The binder covers a surface of a NADAR domain-containing protein from Gloeophyllaceae made up of the target's N-terminal segment, an exposed strand edge, and neighboring helices and loops. The binder is a 63-residue minibinder. All structures and binding outcomes described here come from computation, and none has been measured.

Target sequence: MLTGHDGFLPHSPHTVLYGGELYPSAFHLFEALKFLRNGRHDIAAQIRTTENPADVHPLSERMKEFAKAGFERELMEYMDEALYAKFTQHPQLRELLLNTGVADLIYAEATDPVWGEGRLGQGMNHLGIALRRLRERLRAEMAER

Starting binder sequence: MKRIYLKYREIKINGEDYSAYAVIIKDDGKIIDATLVLIHKKTKRITYVGEKYLFEFLKIFFR

Modelled complex:
Amino acid sequence: MLTGHDGFLPHSPHTVLYGGELYPSAFHLFEALKFLRNGRHDIAAQIRTTENPADVHPLSERMKEFAKAGFERELMEYMDEALYAKFTQHPQLRELLLNTGVADLIYAEATDPVWGEGRLGQGMNHLGIALRRLRERLRAEMAER
Amino acid sequence: MKRIYLKYREIKINGEDYSAYAVIIKDDGKIIDATLVLIHKKTKRITYVGEKYLFEFLKIFFR
Repeated sequence: MLTGHDGFLPHSPHTVLYGGELYPSAFHLFEALKFLRNGRHDIAAQIRTTENPADVHPLSERMKEFAKAGFERELMEYMDEALYAKFTQHPQLRELLLNTGVADLIYAEATDPVWGEGRLGQGMNHLGIALRRLRERLRAEMAER
Repeated sequence: MKRIYLKYREIKINGEDYSAYAVIIKDDGKIIDATLVLIHKKTKRITYVGEKYLFEFLKIFFR
């Protein structure tokens, strides 16, 4: 199994239990939340039984008329929720993330200027921001205990 | 300041399909660590790309 920082990617094969169901990766859960928030557990089941993470987004796009209305405005919340579940259920990833200290985290995807840094490094890096937000949340939760 | 760069990619090598996970760590702009992990889609075997070929693969991978 992946044991390094490569496990920070939502696509990594770290299973996530959510709502009594096992998702093969945080990315599966992230895409499924669009439908879970609209009561479409049948479509979420299709997503979580899709073996290859690369096939998940195309399936989600084919089914997007059944997603929660306005889900696009909630994508950061879905990512935060999926990553939180992943990192709290995989303690070695949680420790690894906490051990990054104040390091910047960058999703180096040229074709995705929203979640990644984009072609010219001018993208929003929302995945990197979500990971940093998670790091601070986990740090705060640890300090309260 | 450290920066951790992350990338996921589907790639094909010699007709075989892999999921690829790359990490580059820079400190003050200098690469201090790099890894490329391949998971063969059919067999699930995990392969860490050796140092000899690592940077050539990462150059293509991060294009």

In the starting model, the binder's first strand pairs with the target, with backbone hydrogen bonds running from binder K2, I4 and L6 to target D104, I106 and A108. The second and third strands lie over the target's N-terminal segment. Each mutant is built on, and compared with, the working design, meaning the best design so far.

Swapping I to V at position 39 produces unaltered predicted binding. Binder I39, on the third strand, rests against target L2 and P13, whereas the shorter valine only grazes L2. The fuller contact appears dispensable, and the working design stays as it is.

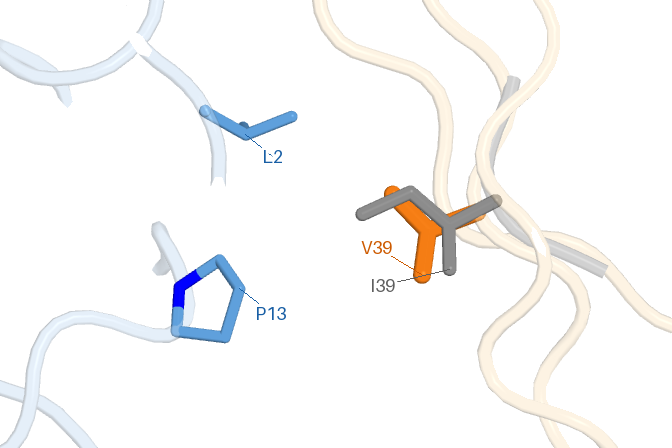
I to V at position 39 beside target L2 and P13, with the old side chain gray, the new one orange and target residues blue, as in all close-ups. Here and below, any dashes link polar atoms that lie close in one sampled model; a bond that most other predictions lack is treated as absent in the text.

Modeling suggests that, with E to K at position 10, the binder retains its affinity. Either first-strand side chain lies against target A54, so the charge seems to matter little. Binder Y8 adds contacts with target P53 and A54, including a hydrogen bond to the A54 backbone, without evident benefit. The swap is not kept.

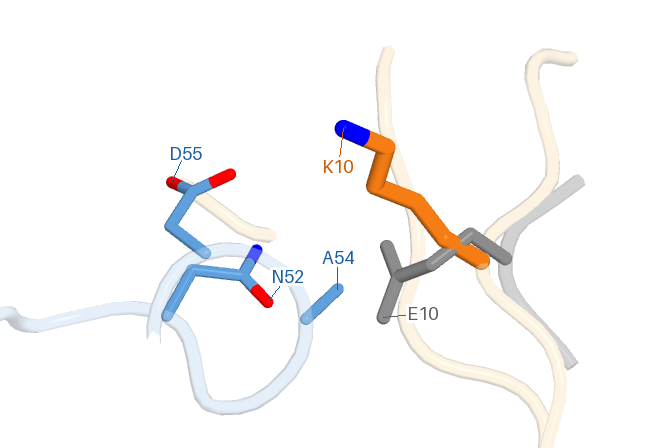
E to K at position 10, near target N52, A54 and D55.

Introducing L to T at position 6 is expected to lower binding. Binder L6 fits against target H5, F8 and L9. Threonine preserves the backbone hydrogen bonds but, of those three, reaches only L9. A short, polar side chain probably leaves this largely hydrophobic pocket underfilled, and leucine stays.

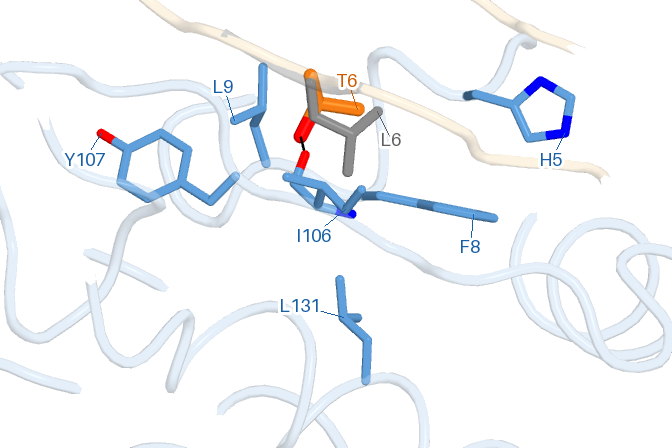
L to T at position 6, among target H5, F8, L9 and I106.

The mutant with L to R at position 6 is predicted to bind far more weakly than the working design. It yields no reliable bound structure, so its contacts are unknown. A long, charged side chain is plausibly hard to accommodate where leucine meets target F8 and L9.

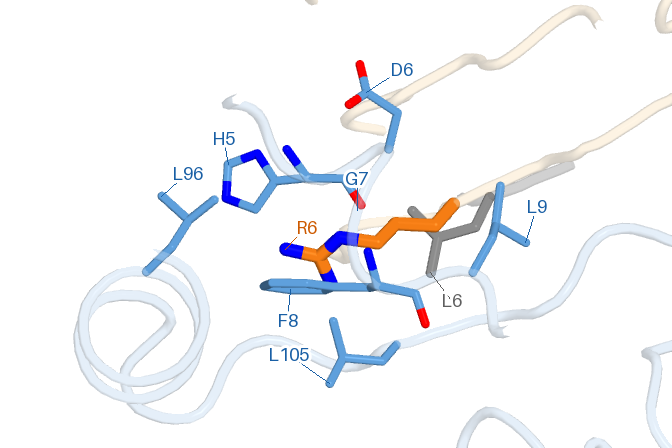
L to R at position 6, overlaid on the working design's pose near target H5, F8, L9 and L105.

Combining Y to W at position 5 with V to M at position 23 is likely to be highly detrimental to binding. Binder residue 5 still touches target I106 and A108, and residue 23, on the second strand, still touches target H5 and D6. Binder R3 and K7 gain contacts while I39 loses target L2. Added bulk may be responsible, but these shifts hardly explain the drop, and neither swap can be singled out.

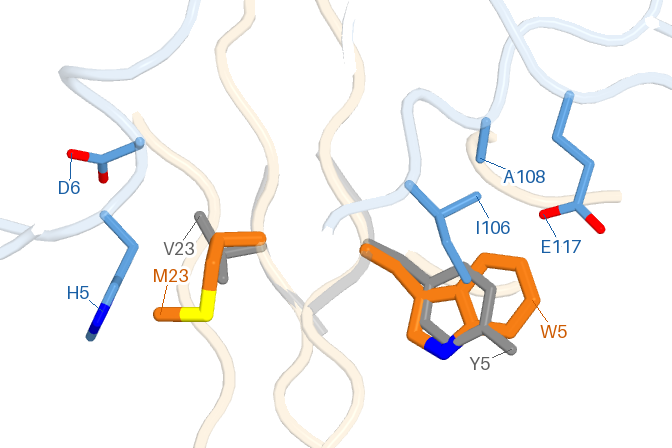
Y to W at position 5 and V to M at position 23, with target H5, D6, I106 and A108.

For L to A at position 6 with V to L at position 37, the prediction is a decline from the working design. Like threonine, alanine loses target H5 and F8, while third-strand residue 37 keeps its contact with target L2. Binder Y8 and Y21 lose target L9 and L2, respectively, and a new salt bridge from binder R3 to target D104 does not rescue the mutant. An underfilled pocket fits the result, although the second swap may contribute.

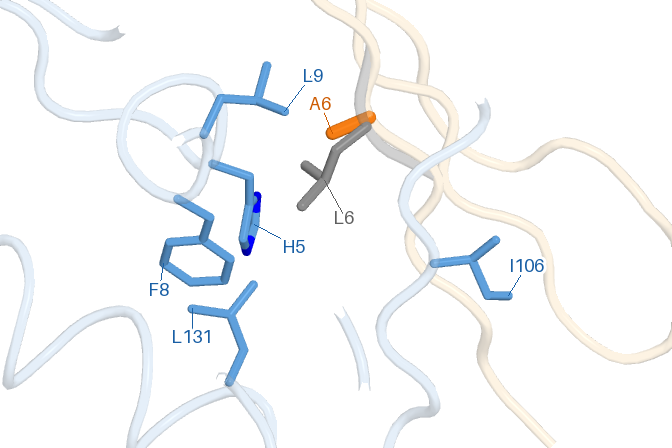
L to A at position 6, among target H5, F8, L9 and I106.

Swapping R to K at position 3 and L to Y at position 6 produces much weaker predicted binding. Lysine lies against target I106 as arginine does. Tyrosine keeps leucine's partners and adds target L105, but binder I4 loses target H5. The ring may crowd the pocket, though this mutant does not separate the two swaps.

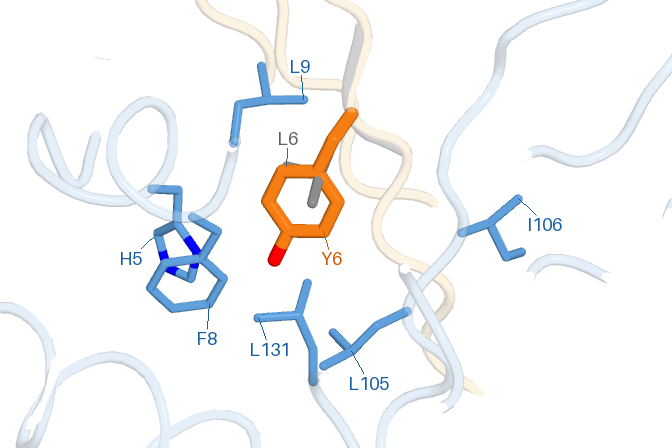
L to Y at position 6, among target H5, F8, L9 and L105.

With R to I at position 3, the modeled binder keeps its affinity. Isoleucine, a good strand former, preserves the contact with target I106 and also touches D104. A positive charge seems unnecessary here, but removing it brings no advantage, so R3 remains.

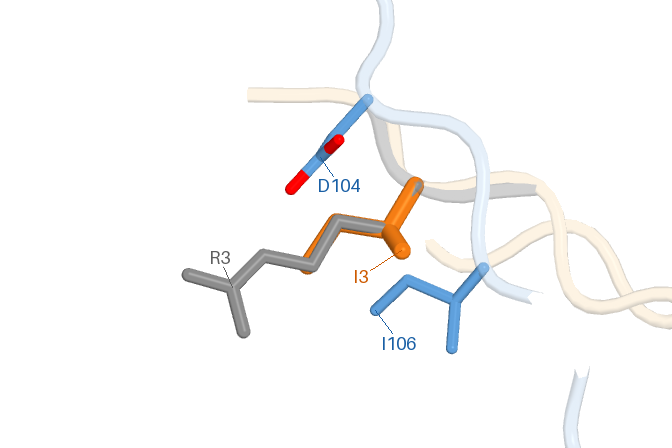
R to I at position 3, beside target D104 and I106.

Introducing Y to F at position 8 and I to L at position 39 is expected to leave binding intact. Phenylalanine covers target L9 and H11 as tyrosine does, suggesting that the hydroxyl is expendable. Leucine loses target L2 and only brushes P13, while binder K41 gains a hydrogen bond to target N52. Neither swap is retained.

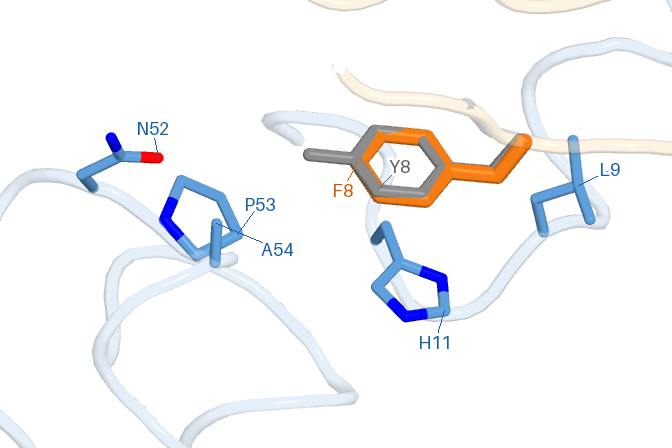
Y to F at position 8, near target L9, H11 and A54.

The mutant with L to W at position 6 and V to N at position 23 is predicted to bind far more weakly. Tryptophan loses target H5 and spreads over F8, L9, L105, I106, Y107, L127 and L131. Asparagine loses target D6, binder Y21 no longer rests on target H11, and binder I46 leaves target M1. An oversized ring may disturb the fit despite its broad contact, though the polar residue at 23 could also be costly.

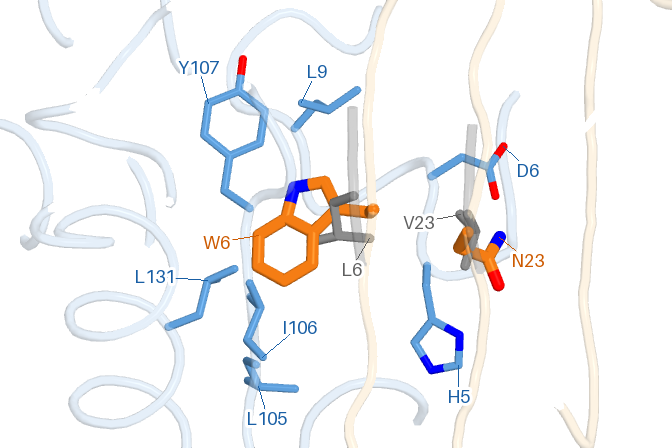
L to W at position 6 and V to N at position 23, with target H5, D6, L9, L105 and Y107.

Pairing K to R at position 2 with I to D at position 46 is likely to be neutral for binding. Arginine keeps the backbone hydrogen bond to target D104 and adds contact with A103. Aspartate, on the fourth strand, nearly loses isoleucine's contact with target M1. The effects may be small or may cancel, and the working design is unchanged.

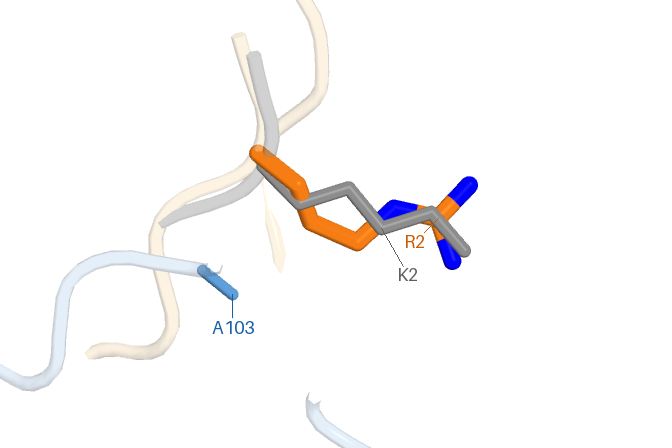
K to R at position 2, beside target A103.

For L to V at position 36, the prediction is no departure from the working design. Neither side chain at this third-strand position makes lasting contact with the target, which fits the result. The swap is not adopted here.

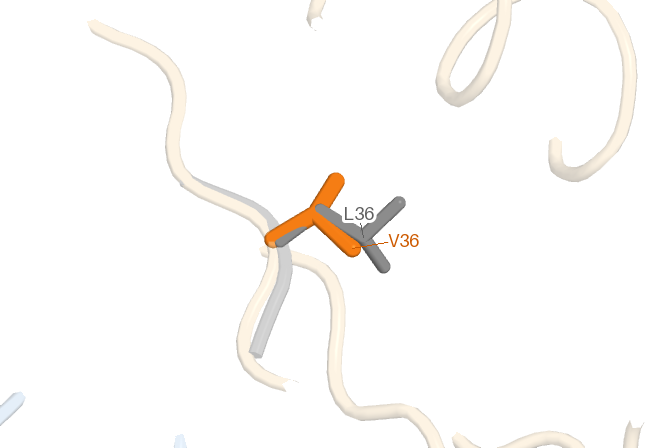
L to V at position 36, with no target residue near enough to draw.

Swapping S to N at position 19 produces tighter predicted binding. Serine on the second strand has no stable partner, whereas the longer asparagine hydrogen-bonds to target N52. Amides both donate and accept hydrogen bonds, which suits this polar loop residue. Binder Y8 also bonds to the target A54 backbone, but that bond brought no gain with K10, making the N52 contact the likelier cause. This mutant becomes the working design.

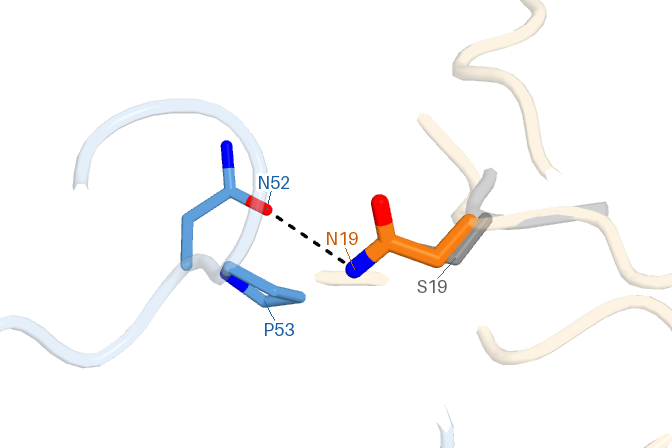
S to N at position 19, beside target N52 and P53.

Modeling suggests that, with Y to N at position 8 and I to A at position 25, the binder retains its affinity. Asparagine still touches target L9 and H11 but loses the bond to A54. Second-strand residue 25 trades a faint contact with target H5 for one with L2. Around them, binder I4 and L6 lose target H5, and binder V23 and D33 meet target L2 as Y21 leaves it. The rearrangement seems to balance out, and neither swap is kept.

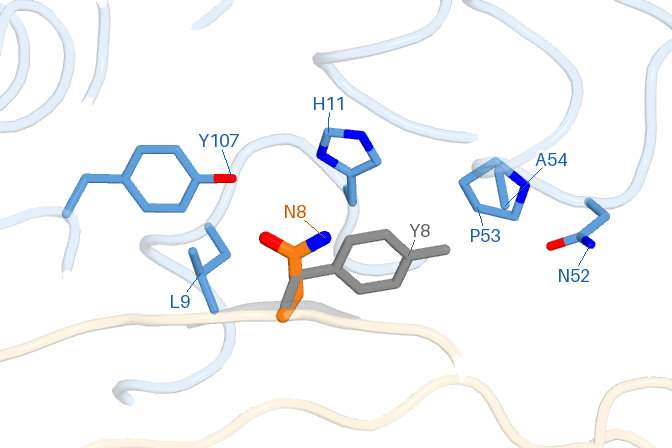
Y to N at position 8, near target L9, H11 and A54.

Introducing Y to L at position 8 is expected to lower binding sharply. Tyrosine's contacts with target L9, H11 and A54 have no counterpart to inspect, because the mutant cannot be placed with confidence. Phenylalanine and asparagine are tolerated in their double mutants, so neither size nor polarity alone explains the loss.

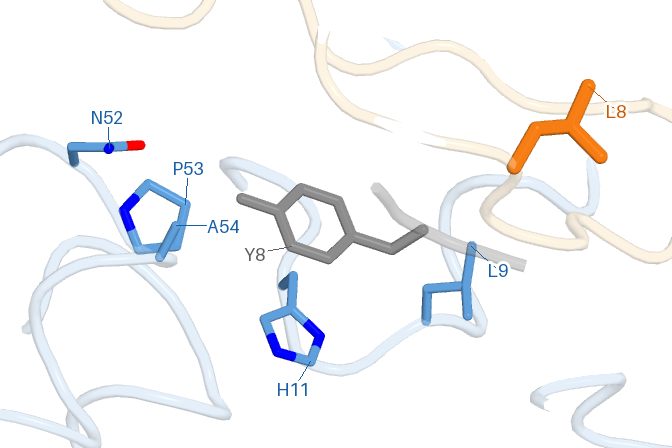
Y to L at position 8, overlaid on the working design's pose near target L9, H11 and A54.

The mutant with K to H at position 7 and I to V at position 46 is predicted to bind more weakly than the working design. Binder K7 only skims target L9, Y107, A108 and E109, whereas histidine sits against A108 and E109 and hydrogen-bonds to the latter. Valine loses target M1, though aspartate nearly does so without a net penalty. The contacts leave the cause unresolved.

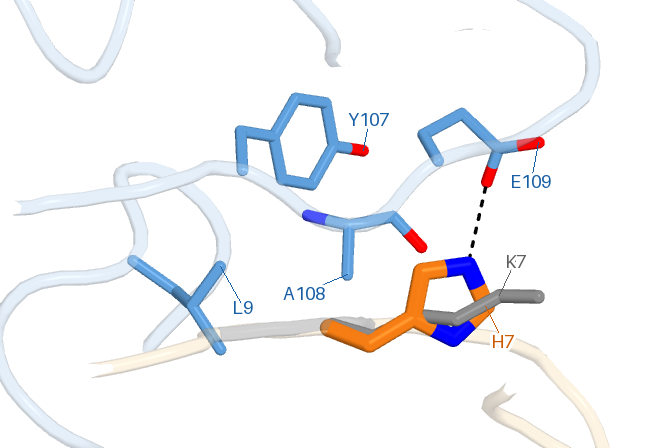
K to H at position 7, near target Y107, A108 and E109.

Changing K to Y at position 7 is likely to be strongly detrimental to binding. No dependable complex emerges. A bulky, rigid ring may fit poorly where flexible lysine passes the target's A108 and E109 loop, but there are no contacts to confirm this.

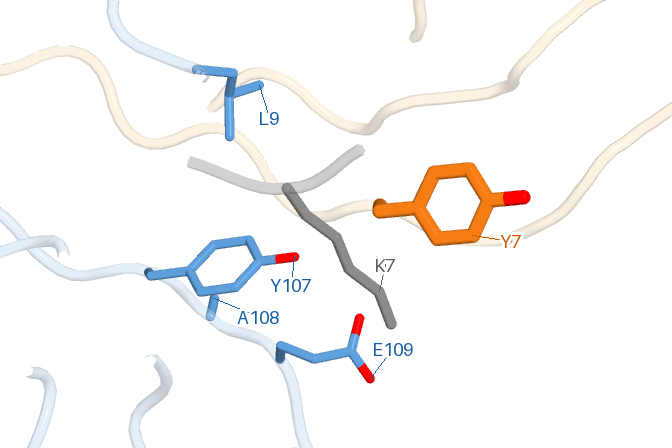
K to Y at position 7, overlaid on the working design's pose near target Y107, A108 and E109.

For K to Q at position 7 with L to V at position 36, the prediction is an improvement over the working design. Glutamine replaces lysine's glancing contacts with hydrogen bonds to target E109 and the A108 backbone. Binder R9 gains a salt bridge to E109, while Y8 loses its bond to target A54. V36 remains away from the target and was neutral alone in the starting design, so the flexible amide at 7 is the probable source of the gain. Both swaps are carried forward.

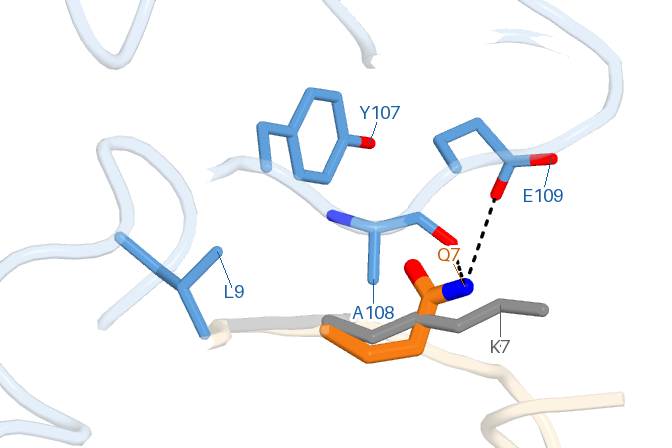
K to Q at position 7, near target Y107, A108 and E109.

This mutant is the best design overall, differing from the start by Q7, N19 and V36. Its predicted binding is far better than the starting design's, and its interface is modeled with confidence.

Final binder sequence: MKRIYLQYREIKINGEDYNAYAVIIKDDGKIIDATVVLIHKKTKRITYVGEKYLFEFLKIFFR

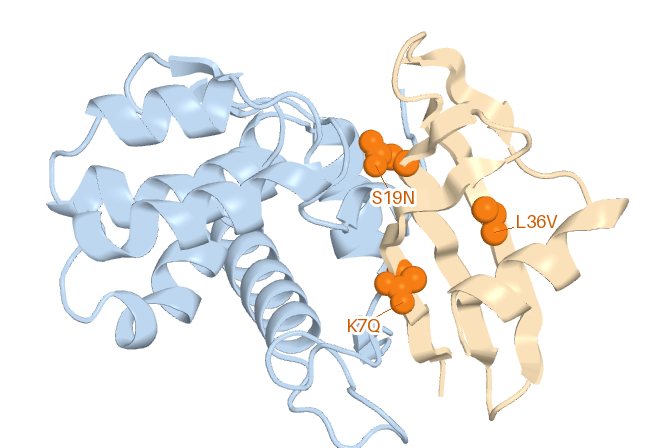
The whole final complex, with the target pale blue, the binder pale orange and the side chains that differ from the start as orange spheres.

The predictions favor a binder whose first strand pairs with target D104 to A108 and presents a medium-sized hydrophobic side chain at position 6 to target H5, F8 and L9. Leucine serves best among those tried, and every mutant with a smaller, charged or aromatic residue there does worse. Binder I4, against target H5, T100, A103 and L105, and Y21, over target L2, L9, H11 and S12, also carry the modeled interface, although neither is varied.

Around this core, the models favor amides, with asparagine at 19 for target N52 and glutamine at 7 for target A108 and E109, accompanied by the R9 salt bridge. Positions 2, 3, 10, 36 and 39 tolerate the swaps tried. The predictions argue against tyrosine at 7 and leucine at 8, and for keeping Y5 and V23, although those two are changed only in double mutants. Additional contacts alone do not ensure better predicted binding to this surface.